# Questions at the Surface of a Ribosomal Protein Acetyltransferase

## The target and its site

What is the target? It is [ribosomal protein bS18]-alanine N-acetyltransferase from Betaproteobacteria, the enzyme that acetylates the N-terminal alanine of ribosomal protein bS18. The sequence used may be a single domain.

Target sequence: MRRPLPDQKERLAGLRPMSLLDLARVAAIERSIYDFPWTEGNFRDSLNAGHEGWLLESMESPGKLKAYALLMWIVDEVHLLNVSVRADEQGQGIGRRLMQWLLAHCYAQGAQSMLLEVRPSNHVALRLYAAFGFEHIGTRRAYYPARGGVREDAWVLRCRLETVLA

Where is the site? It combines strand residues, including Met72, Trp73, Ile74 and Glu77, with loop residues such as Gly50, His51, Val75, Asp76 and Gly110. Greasy side chains and exposed backbone lie near acids (Glu52, Asp76) and arginines (Arg140, Arg158, Arg160).

What is the binder? It is a nanobody, a single antibody domain that binds mainly through three loops, CDR1 to CDR3. Residues are numbered sequentially along the chain, not by an antibody scheme.

Starting sequence: QVQLQESGGGLVQAGGSLRLSCAASGRLSSNYNIGWFRQAPGTEREFVAAIVRTTGSTYYADSVKGRFTISIDKAKNTVYLQMNSLKPEDTAVYYCAARDLGTGAGRSLYWGQGTQVTVSS

Modelled complex:
């Protein structure tokens, strides 16, 4: 039995769709938190391909972005391409609340599964994803760049949305 | 509004090939992705392949990479799945499905009725 969860959208004051006009600010945050950040062009290509972007803005500091996410819909699967929290806003549960909202949102829109790729070395993200029922289903060898010219595998994780939202 | 019609299924021996077609009719925007899923009796439906109409980007399940190729004829709104080196475990009902990204949040999702593929050993 599927249940819509519209009240979960109401828990995130400041949430709004990402647009092309937001990308300079998004890319600046991305550069500040990742060793191998997406470029502004990568974000632009993503939105132009029809990927779904979301921003979480500060209600206290107009113009400040707290977090963002990008979703790629492939029929009834949704791929979480990016979910990020600004460095000075990390550790406050924002990432967990954004993930909870994204899962409920995608389920209400007919997704059966959410998929993502993650570095095995990203233990914080792995703990977060495990808490939401993501399971390791595959490995993409040498997928990510890494320091020293070495590459890191990507773990492919999947969350079955009916199972976790039931 | 949107209807998806699969064709090209049938019986084939292991190692053989089939080409599936899915014709989309009705009001799809210019921004959609479309692909194939399959379901064998007693199993969950699984993703096979998809293509993004605007960019031509393709996505494949690991189980079919190197053997299956998805392509699209934009003028006919028809997607094809070329299936080579078929194995008995490829036996399933194959469903065409499309998500129209031009409808904003909520993204319209359409499914076809399915076409049977049977691979005999």
């Amino acid at each position: 039995m599927r249940r819509p969860l519209p009240d979960q959208k109401e828990r995130l004051a400041g949430l709004r769709p990402m647009s092309l006009l937001d990308l300079a600010r998004v890319a600046a945050i991305e550069r500040s938190i990742y060793d191998f950040p997406w470029t502004e062009g990568n974000f632009r290509d993503s939105l132009n391909a029809g990927h779904e972007g979301w921003l979480l803005e500060s209600m206290e500091s107009p113009g400040k972005l707290k977090a963002y996410a990008l979703l790629m819909w492939i029929v009834d699967e949704v791929h979480l391409l990016n979910v990020s929290v600004r460095a000075d806003e990390q550790g406050q549960g924002i990432g967990r609340r954004l993930m909870q909202w994204l899962l409920a949102h995608c389920y209400a829109q007919g997704a059966q599964s959410m998929l993502l790729e993650v570095r095995p070395s990203n233990h914080v993200a792995l703990r977060l994803y495990a808490a939401f029922g993501f399971e390791h289903i595959g490995t993409r060898r040498a997928y990510y760049p890494a320091r020293g010219g070495v590459r890191e595998d990507a773990w492919v994780l999947r969350c079955r949305l009916e199972t976790v939202l039931a | 509004q949107v209807q998806l019609q699969e064709s090209g299924g049938g019986l084939v021996q292991a190692g053989g090939s089939l080409r599936l077609s899915c014709a989309a009719s009705g009001r799809l925007s210019s921004n959609y992705n479309i692909g194939w899923f399959r379901q064998a009796p007693g199993t969950e439906r699984e993703f096979v392949a998809a293509i993004v109409r605007t960019t031509g980007s393709t996505y494949y399940a690991d189980s079919v990479k190197g053997r299956f190729t998805i392509s699209i004829d934009k003028a006919k709104n028809t997607v094809y799945l070329q299936m080579n080196s078929l194995k008995p475990e490829d036996t399933a009902v194959y469903y065409c499905a499309a998500r129209d990204l031009g409808t904003g949040a909520g993204r319209s999702l359409y499914w076809g009725q399915g076409t049977q593929v049977t691979v005999s050993s």

How are designs judged? Every structure and every verdict here is computed by prediction; none has been measured in a laboratory. The starting design, the first parent, has no confidently predicted placement on the target.

## CDR3 and CDR2 meet the target

What happens when leucine 101 to arginine puts a positive charge in the binder's CDR3?

Result: The change underperforms the parent in silico, and the parent stays. Neither version is placed with confidence, so there are no dependable contacts to compare, and the cause remains open.

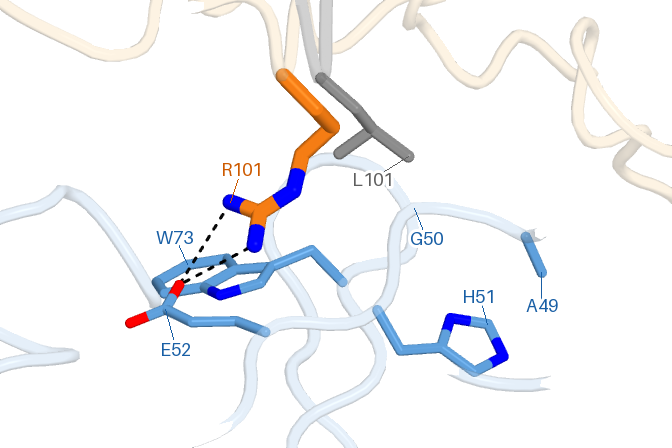
Leucine 101 to arginine, with the old side chain gray, the new one orange and target residues Ala49, Gly50, His51, Glu52 and Trp73 blue. Only one of the repeated predictions is pictured each time, with dashes for its possible hydrogen bonds; the description keeps to bonds found in a majority of the models.

What if tyrosine 59 to glycine removes a whole aromatic side chain from CDR2?

Result: This change is predicted to weaken binding, and it is not kept. Again both poses are uncertain. Glycine has no side chain to offer a partner, which may matter, but no contact confirms it.

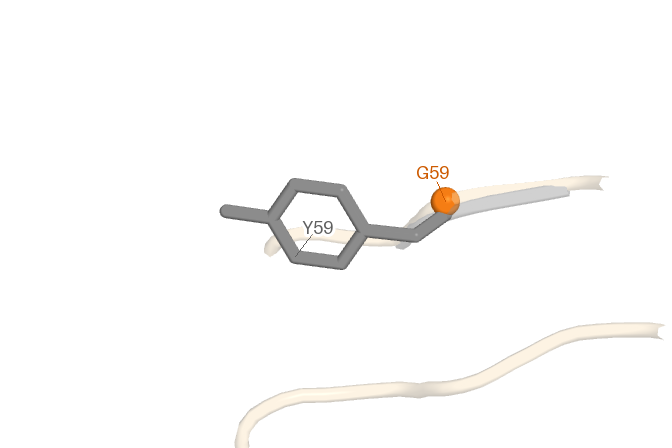
Tyrosine 59 to glycine, with the old binder laid onto the new pose and no target residue close enough to be drawn.

What does valine 52 to phenylalanine do, enlarging a greasy CDR2 residue into an aromatic one?

Result: It is predicted to boost binding by a large margin, and this design becomes the parent. The binder now has a confident pose, in which Phe52 rests against the target's His51, Met72 and Ile74. A likely reason is that the larger ring covers more of this mostly nonpolar patch than valine could.

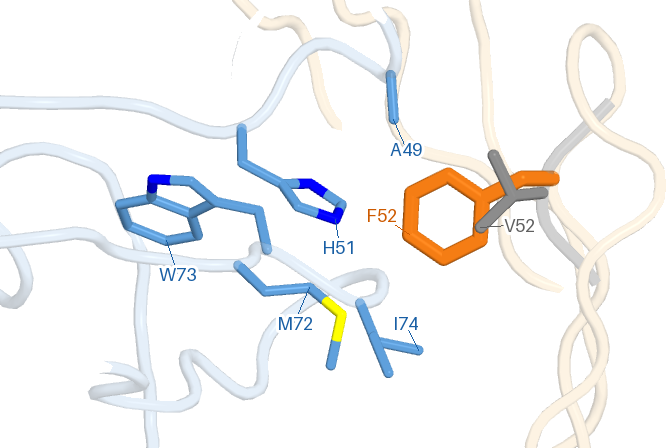
Valine 52 to phenylalanine, beside target residues Ala49, His51, Met72, Trp73 and Ile74.

How does the new parent respond to arginine 99 to glutamine in CDR3, which trades a charged side chain for a shorter neutral one?

Result: The change is strongly deleterious by prediction, and the parent stands. In the parent, Arg99 lies against the target's Trp73 and Val75, and its side chain hydrogen-bonds to the backbone of Val75 and Gln109. With glutamine the confident pose disappears. Glutamine is probably too short to do both jobs.

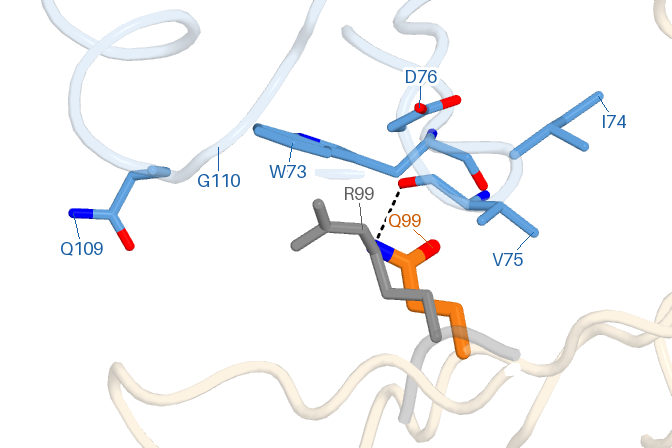
Arginine 99 to glutamine, near target residues Trp73, Ile74, Val75, Asp76, Gln109 and Gly110.

## CDR3 beside Gly50, and CDR1

Can leucine 101 to threonine, a smaller and more polar choice, serve CDR3 better?

Result: It is predicted to weaken binding, so the parent is retained. Leu101 sits snugly against the target's Gly50, whereas Thr101 makes only slight contact there. The loss of greasy surface plausibly accounts for the drop.

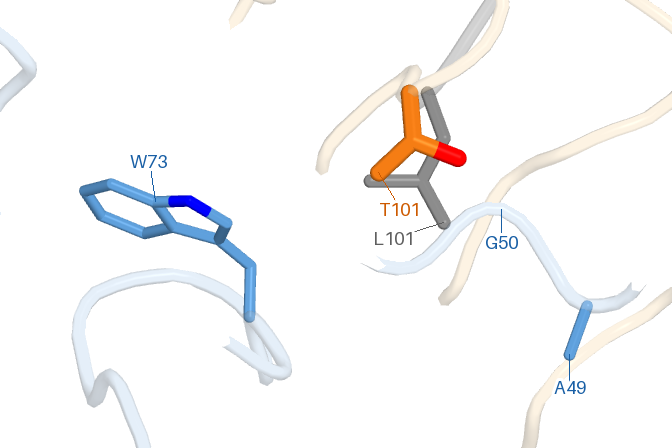
Leucine 101 to threonine, with target residues Ala49, Gly50 and Trp73.

Does asparagine 33 to serine, a swap of one small polar residue for another in CDR1, matter?

Result: The design underperforms in silico and is set aside. Both side chains are modelled hydrogen-bonding to the backbone of the target's Trp73 and Val75, so the listed contacts do not explain the difference.

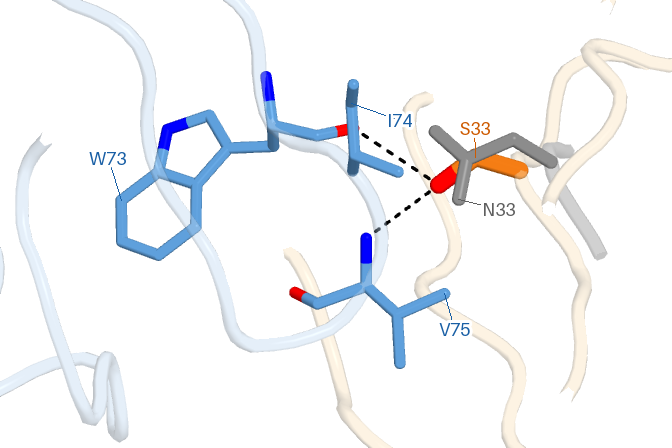
Asparagine 33 to serine, facing target residues Trp73, Ile74 and Val75.

## CDR2 over Met72 and Ile74

Would phenylalanine 52 to leucine keep enough greasy bulk in CDR2?

Result: Apparently not: predicted binding diminishes sharply, and the parent remains. Phe52 covers His51, Met72 and Ile74 of the target, while Leu52 only grazes Ala49 and His51. Leucine is greasy too, so the aromatic ring's size and flatness probably matter here.

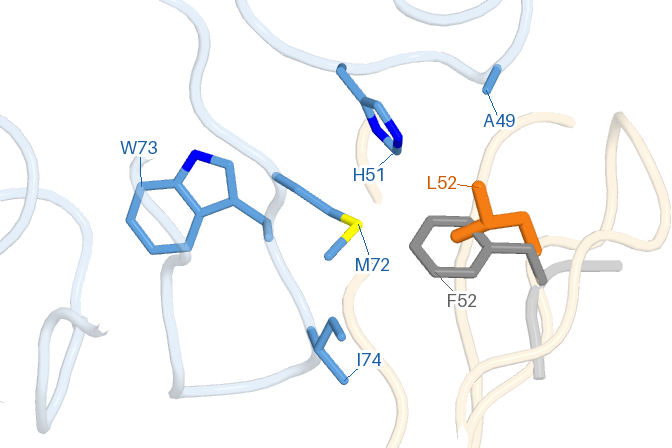
Phenylalanine 52 to leucine, by target residues Ala49, His51, Met72, Trp73 and Ile74.

What if phenylalanine 52 to valine is combined with tyrosine 59 to phenylalanine, also in CDR2?

Result: The pair is predicted to be highly deleterious and is dropped. Val52 keeps only a faint touch on the target's Ile74, while Phe59 still covers Met72 and Ile74 as Tyr59 does. The lost contact at position 52 is the likelier cause, though the effect of the change at 59 is not isolated.

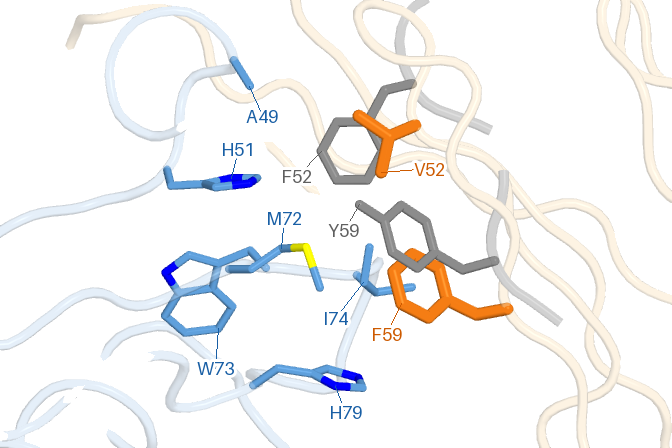
Phenylalanine 52 to valine with tyrosine 59 to phenylalanine, near target residues Ala49, His51, Met72, Trp73, Ile74 and His79.

And if threonine 54 to glycine is paired with tyrosine 59 to histidine?

Result: Together they are predicted to strengthen binding, and this design becomes the parent. Position 54 has no steady target contact in either version, and His59 covers the same Met72 and Ile74 that Tyr59 did. The contacts do not explain the gain, and neither change can claim it alone.

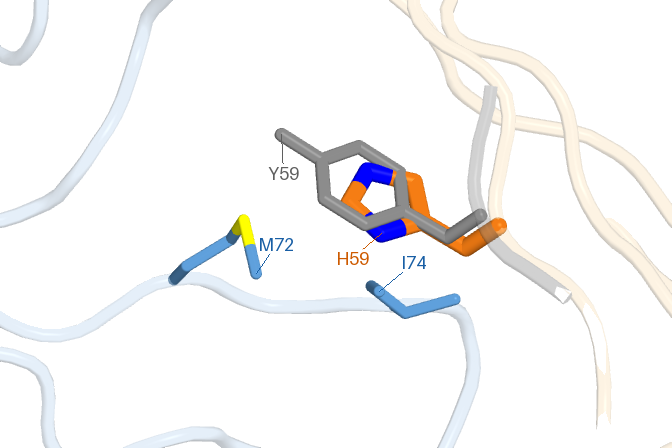
Tyrosine 59 to histidine, against target residues Met72 and Ile74.

## CDR3 and CDR2 across the strand residues

Does leucine 109 to phenylalanine, a larger greasy residue late in CDR3, improve on this parent?

Result: It is predicted to be neutral, so the parent is unchanged. Leu109 contacts the target's Val75; Phe109 does too and also reaches Gly110. That extra contact brings no visible predicted benefit.

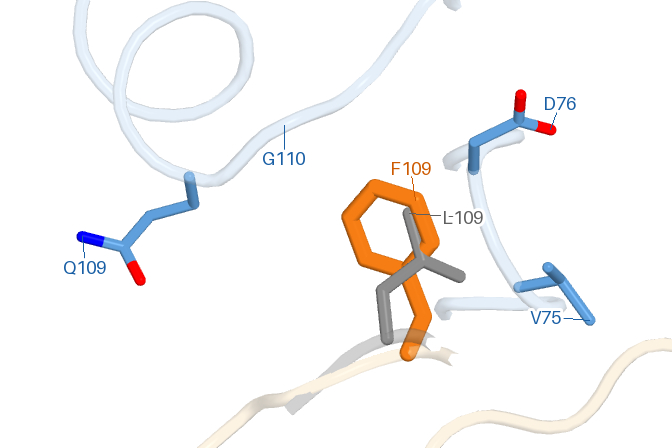
Leucine 109 to phenylalanine, around target residues Val75, Asp76, Gln109 and Gly110.

What follows from phenylalanine 52 to glycine in CDR2 together with alanine 97 to tryptophan in CDR3?

Result: The double change far underperforms the parent in silico and goes no further. The parent's Phe52 contacts His51, Met72 and Ile74, and its Ala97 lies against Val75; the variant has no confident pose. Losing the ring at 52 fits the earlier results there, but the bulky tryptophan may also contribute.

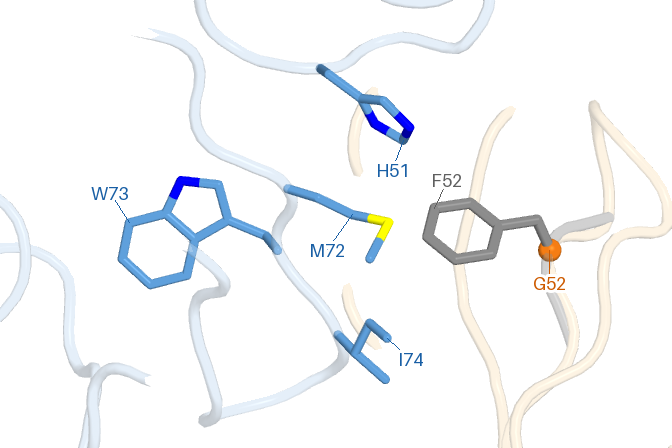
Phenylalanine 52 to glycine, with the variant laid onto the earlier design's pose near target residues His51, Met72, Trp73 and Ile74.

Can threonine 55 to tyrosine gain from a larger side chain at the Ala49 end of CDR2?

Result: Binding is predicted to weaken, and the parent holds. Thr55 and Tyr55 both lie against the target's Ala49, so the contacts give no clear reason. The added ring simply brings no new listed partner.

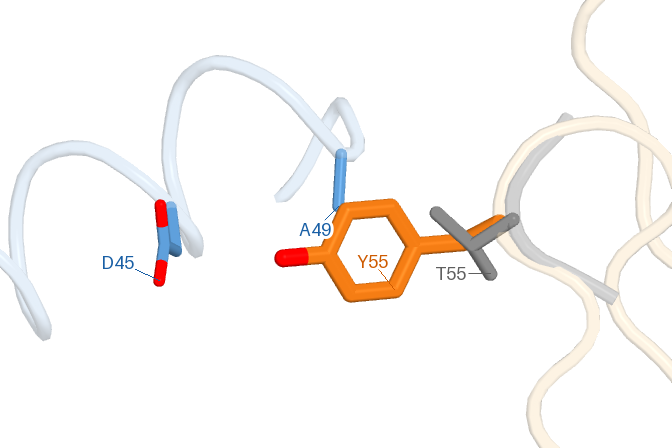
Threonine 55 to tyrosine, beside target residues Asp45 and Ala49.

What about alanine 50 to tyrosine, a much larger residue at the start of CDR2?

Result: This is predicted to be severely deleterious, and the parent is kept. Ala50 just brushes the target's Ile74, and with tyrosine the confident pose is lost. The likely problem is bulk where the parent has only a small side chain.

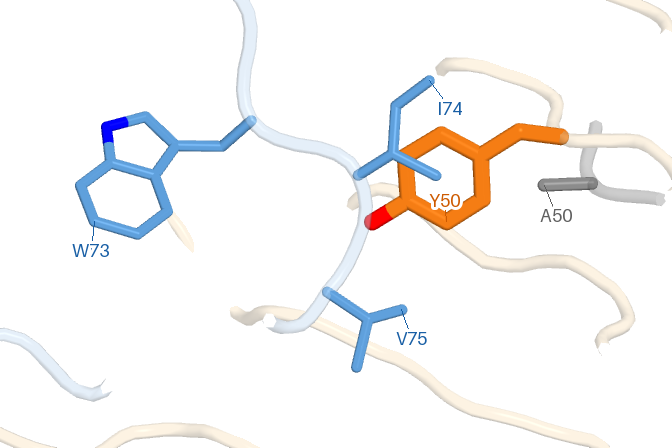
Alanine 50 to tyrosine, close to target residues Trp73, Ile74 and Val75.

How does threonine 55 to methionine fare alongside arginine 99 to threonine?

Result: The pair is predicted to weaken binding, and the parent stays in place. Met55 shifts from the target's Ala49 to Asp45. Thr99 keeps a hydrogen bond to the backbone of Val75 but loses Arg99's bond at Gln109 and its packing on Trp73 and Val75. Ala50 gains contact with Ile74, but Asn33 loses its bond to Val75, Ala97 its contact there, and Trp111 its contact with Asp76. Threonine's short reach at 99 may contribute, but the two effects are not separated.

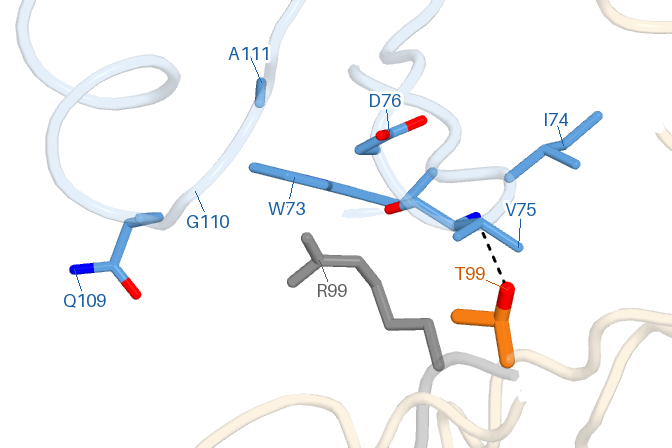
Arginine 99 to threonine, with target residues Trp73, Ile74, Val75, Asp76, Gln109, Gly110 and Ala111.

## CDR3 at Val75 and Gly110

What does leucine 109 to asparagine do, replacing a greasy side chain with a polar one?

Result: It is predicted to be beneficial, and this design becomes the parent. Asn109 still rests on the target's Val75, and its side chain adds a hydrogen bond to the backbone of Gly110. Elsewhere, the binder's Glu44 gains a salt bridge with Arg158, while Arg99 loses its bond to Val75's backbone. The new polar bond is a plausible source of the gain, perhaps helped by the salt bridge.

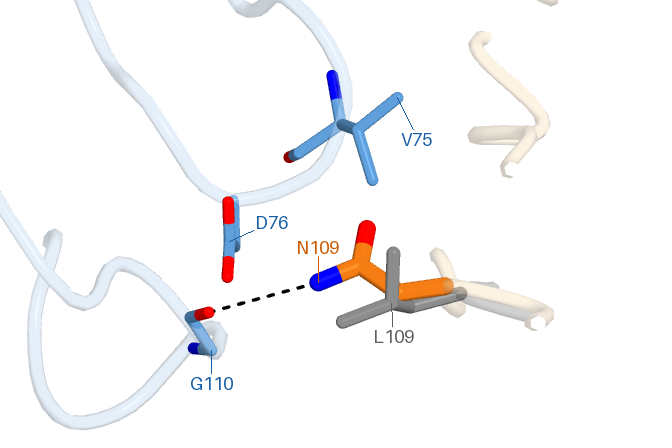
Leucine 109 to asparagine, by target residues Val75, Asp76 and Gly110.

Does alanine 98 to leucine add useful greasy surface in CDR3?

Result: The change makes no appreciable difference by prediction, and the parent carries through. Both Ala98 and Leu98 barely reach the target's Val75, so the extra bulk seems to find nothing to cover.

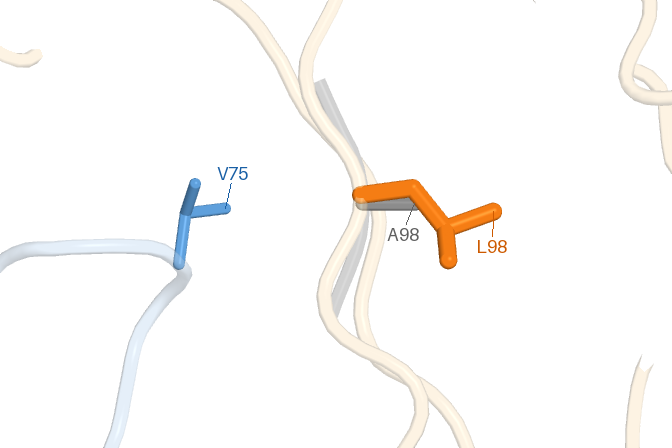
Alanine 98 to leucine, near target residue Val75.

## The whole interface

Which design is best overall? It is the one carrying Phe52, Gly54, His59 and Asn109. It is predicted to outperform the starting design by a large margin, with a confident pose.

Final sequence: QVQLQESGGGLVQAGGSLRLSCAASGRLSSNYNIGWFRQAPGTEREFVAAIFRGTGSTHYADSVKGRFTISIDKAKNTVYLQMNSLKPEDTAVYYCAARDLGTGAGRSNYWGQGTQVTVSS

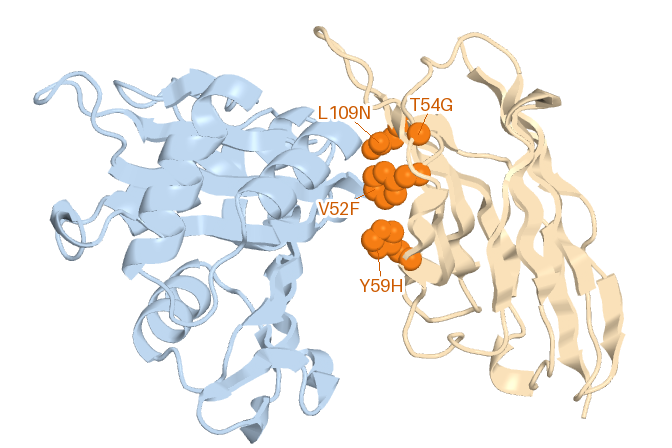
The whole final complex, with the target pale blue, the binder pale orange and the side chains that differ from the start shown as orange spheres.

What does this target want from a binder? The predictions favor a flat aromatic residue at position 52, over His51, Met72 and Ile74: leucine there does far worse alone, and valine and glycine do far worse in combinations. Position 59 covers Met72 and Ile74 as well. Histidine belongs to the best design, but its share of the gain is not separated from that of Gly54.

In CDR3, position 99 favors arginine, which is long enough to cover Trp73 and Val75 while bonding to the target's backbone. Position 101 favors greasy leucine over threonine or arginine, although the arginine comparison lacks a confident pose. Position 109 favors a side chain that can both touch Val75 and hydrogen-bond near Gly110, as asparagine does; extra aromatic bulk there is neutral. In CDR1, asparagine is preferred to serine at 33, for reasons the contacts do not show.

What about charge? The final model pairs the binder's Glu44 with Arg158 and Arg160, Arg45 with Asp76, Asp62 with Arg140, and Arg107 with Glu52. These pairings suit the site's charges but were never tested by changing those residues. Lys65 lies close to Arg140, a like-charge pairing that is best not added to.

What should be avoided? The predictions disfavor a large residue at position 50, shrinking position 52, and shortening position 99. At position 55, threonine is favored over tyrosine, while methionine was tried only alongside another change.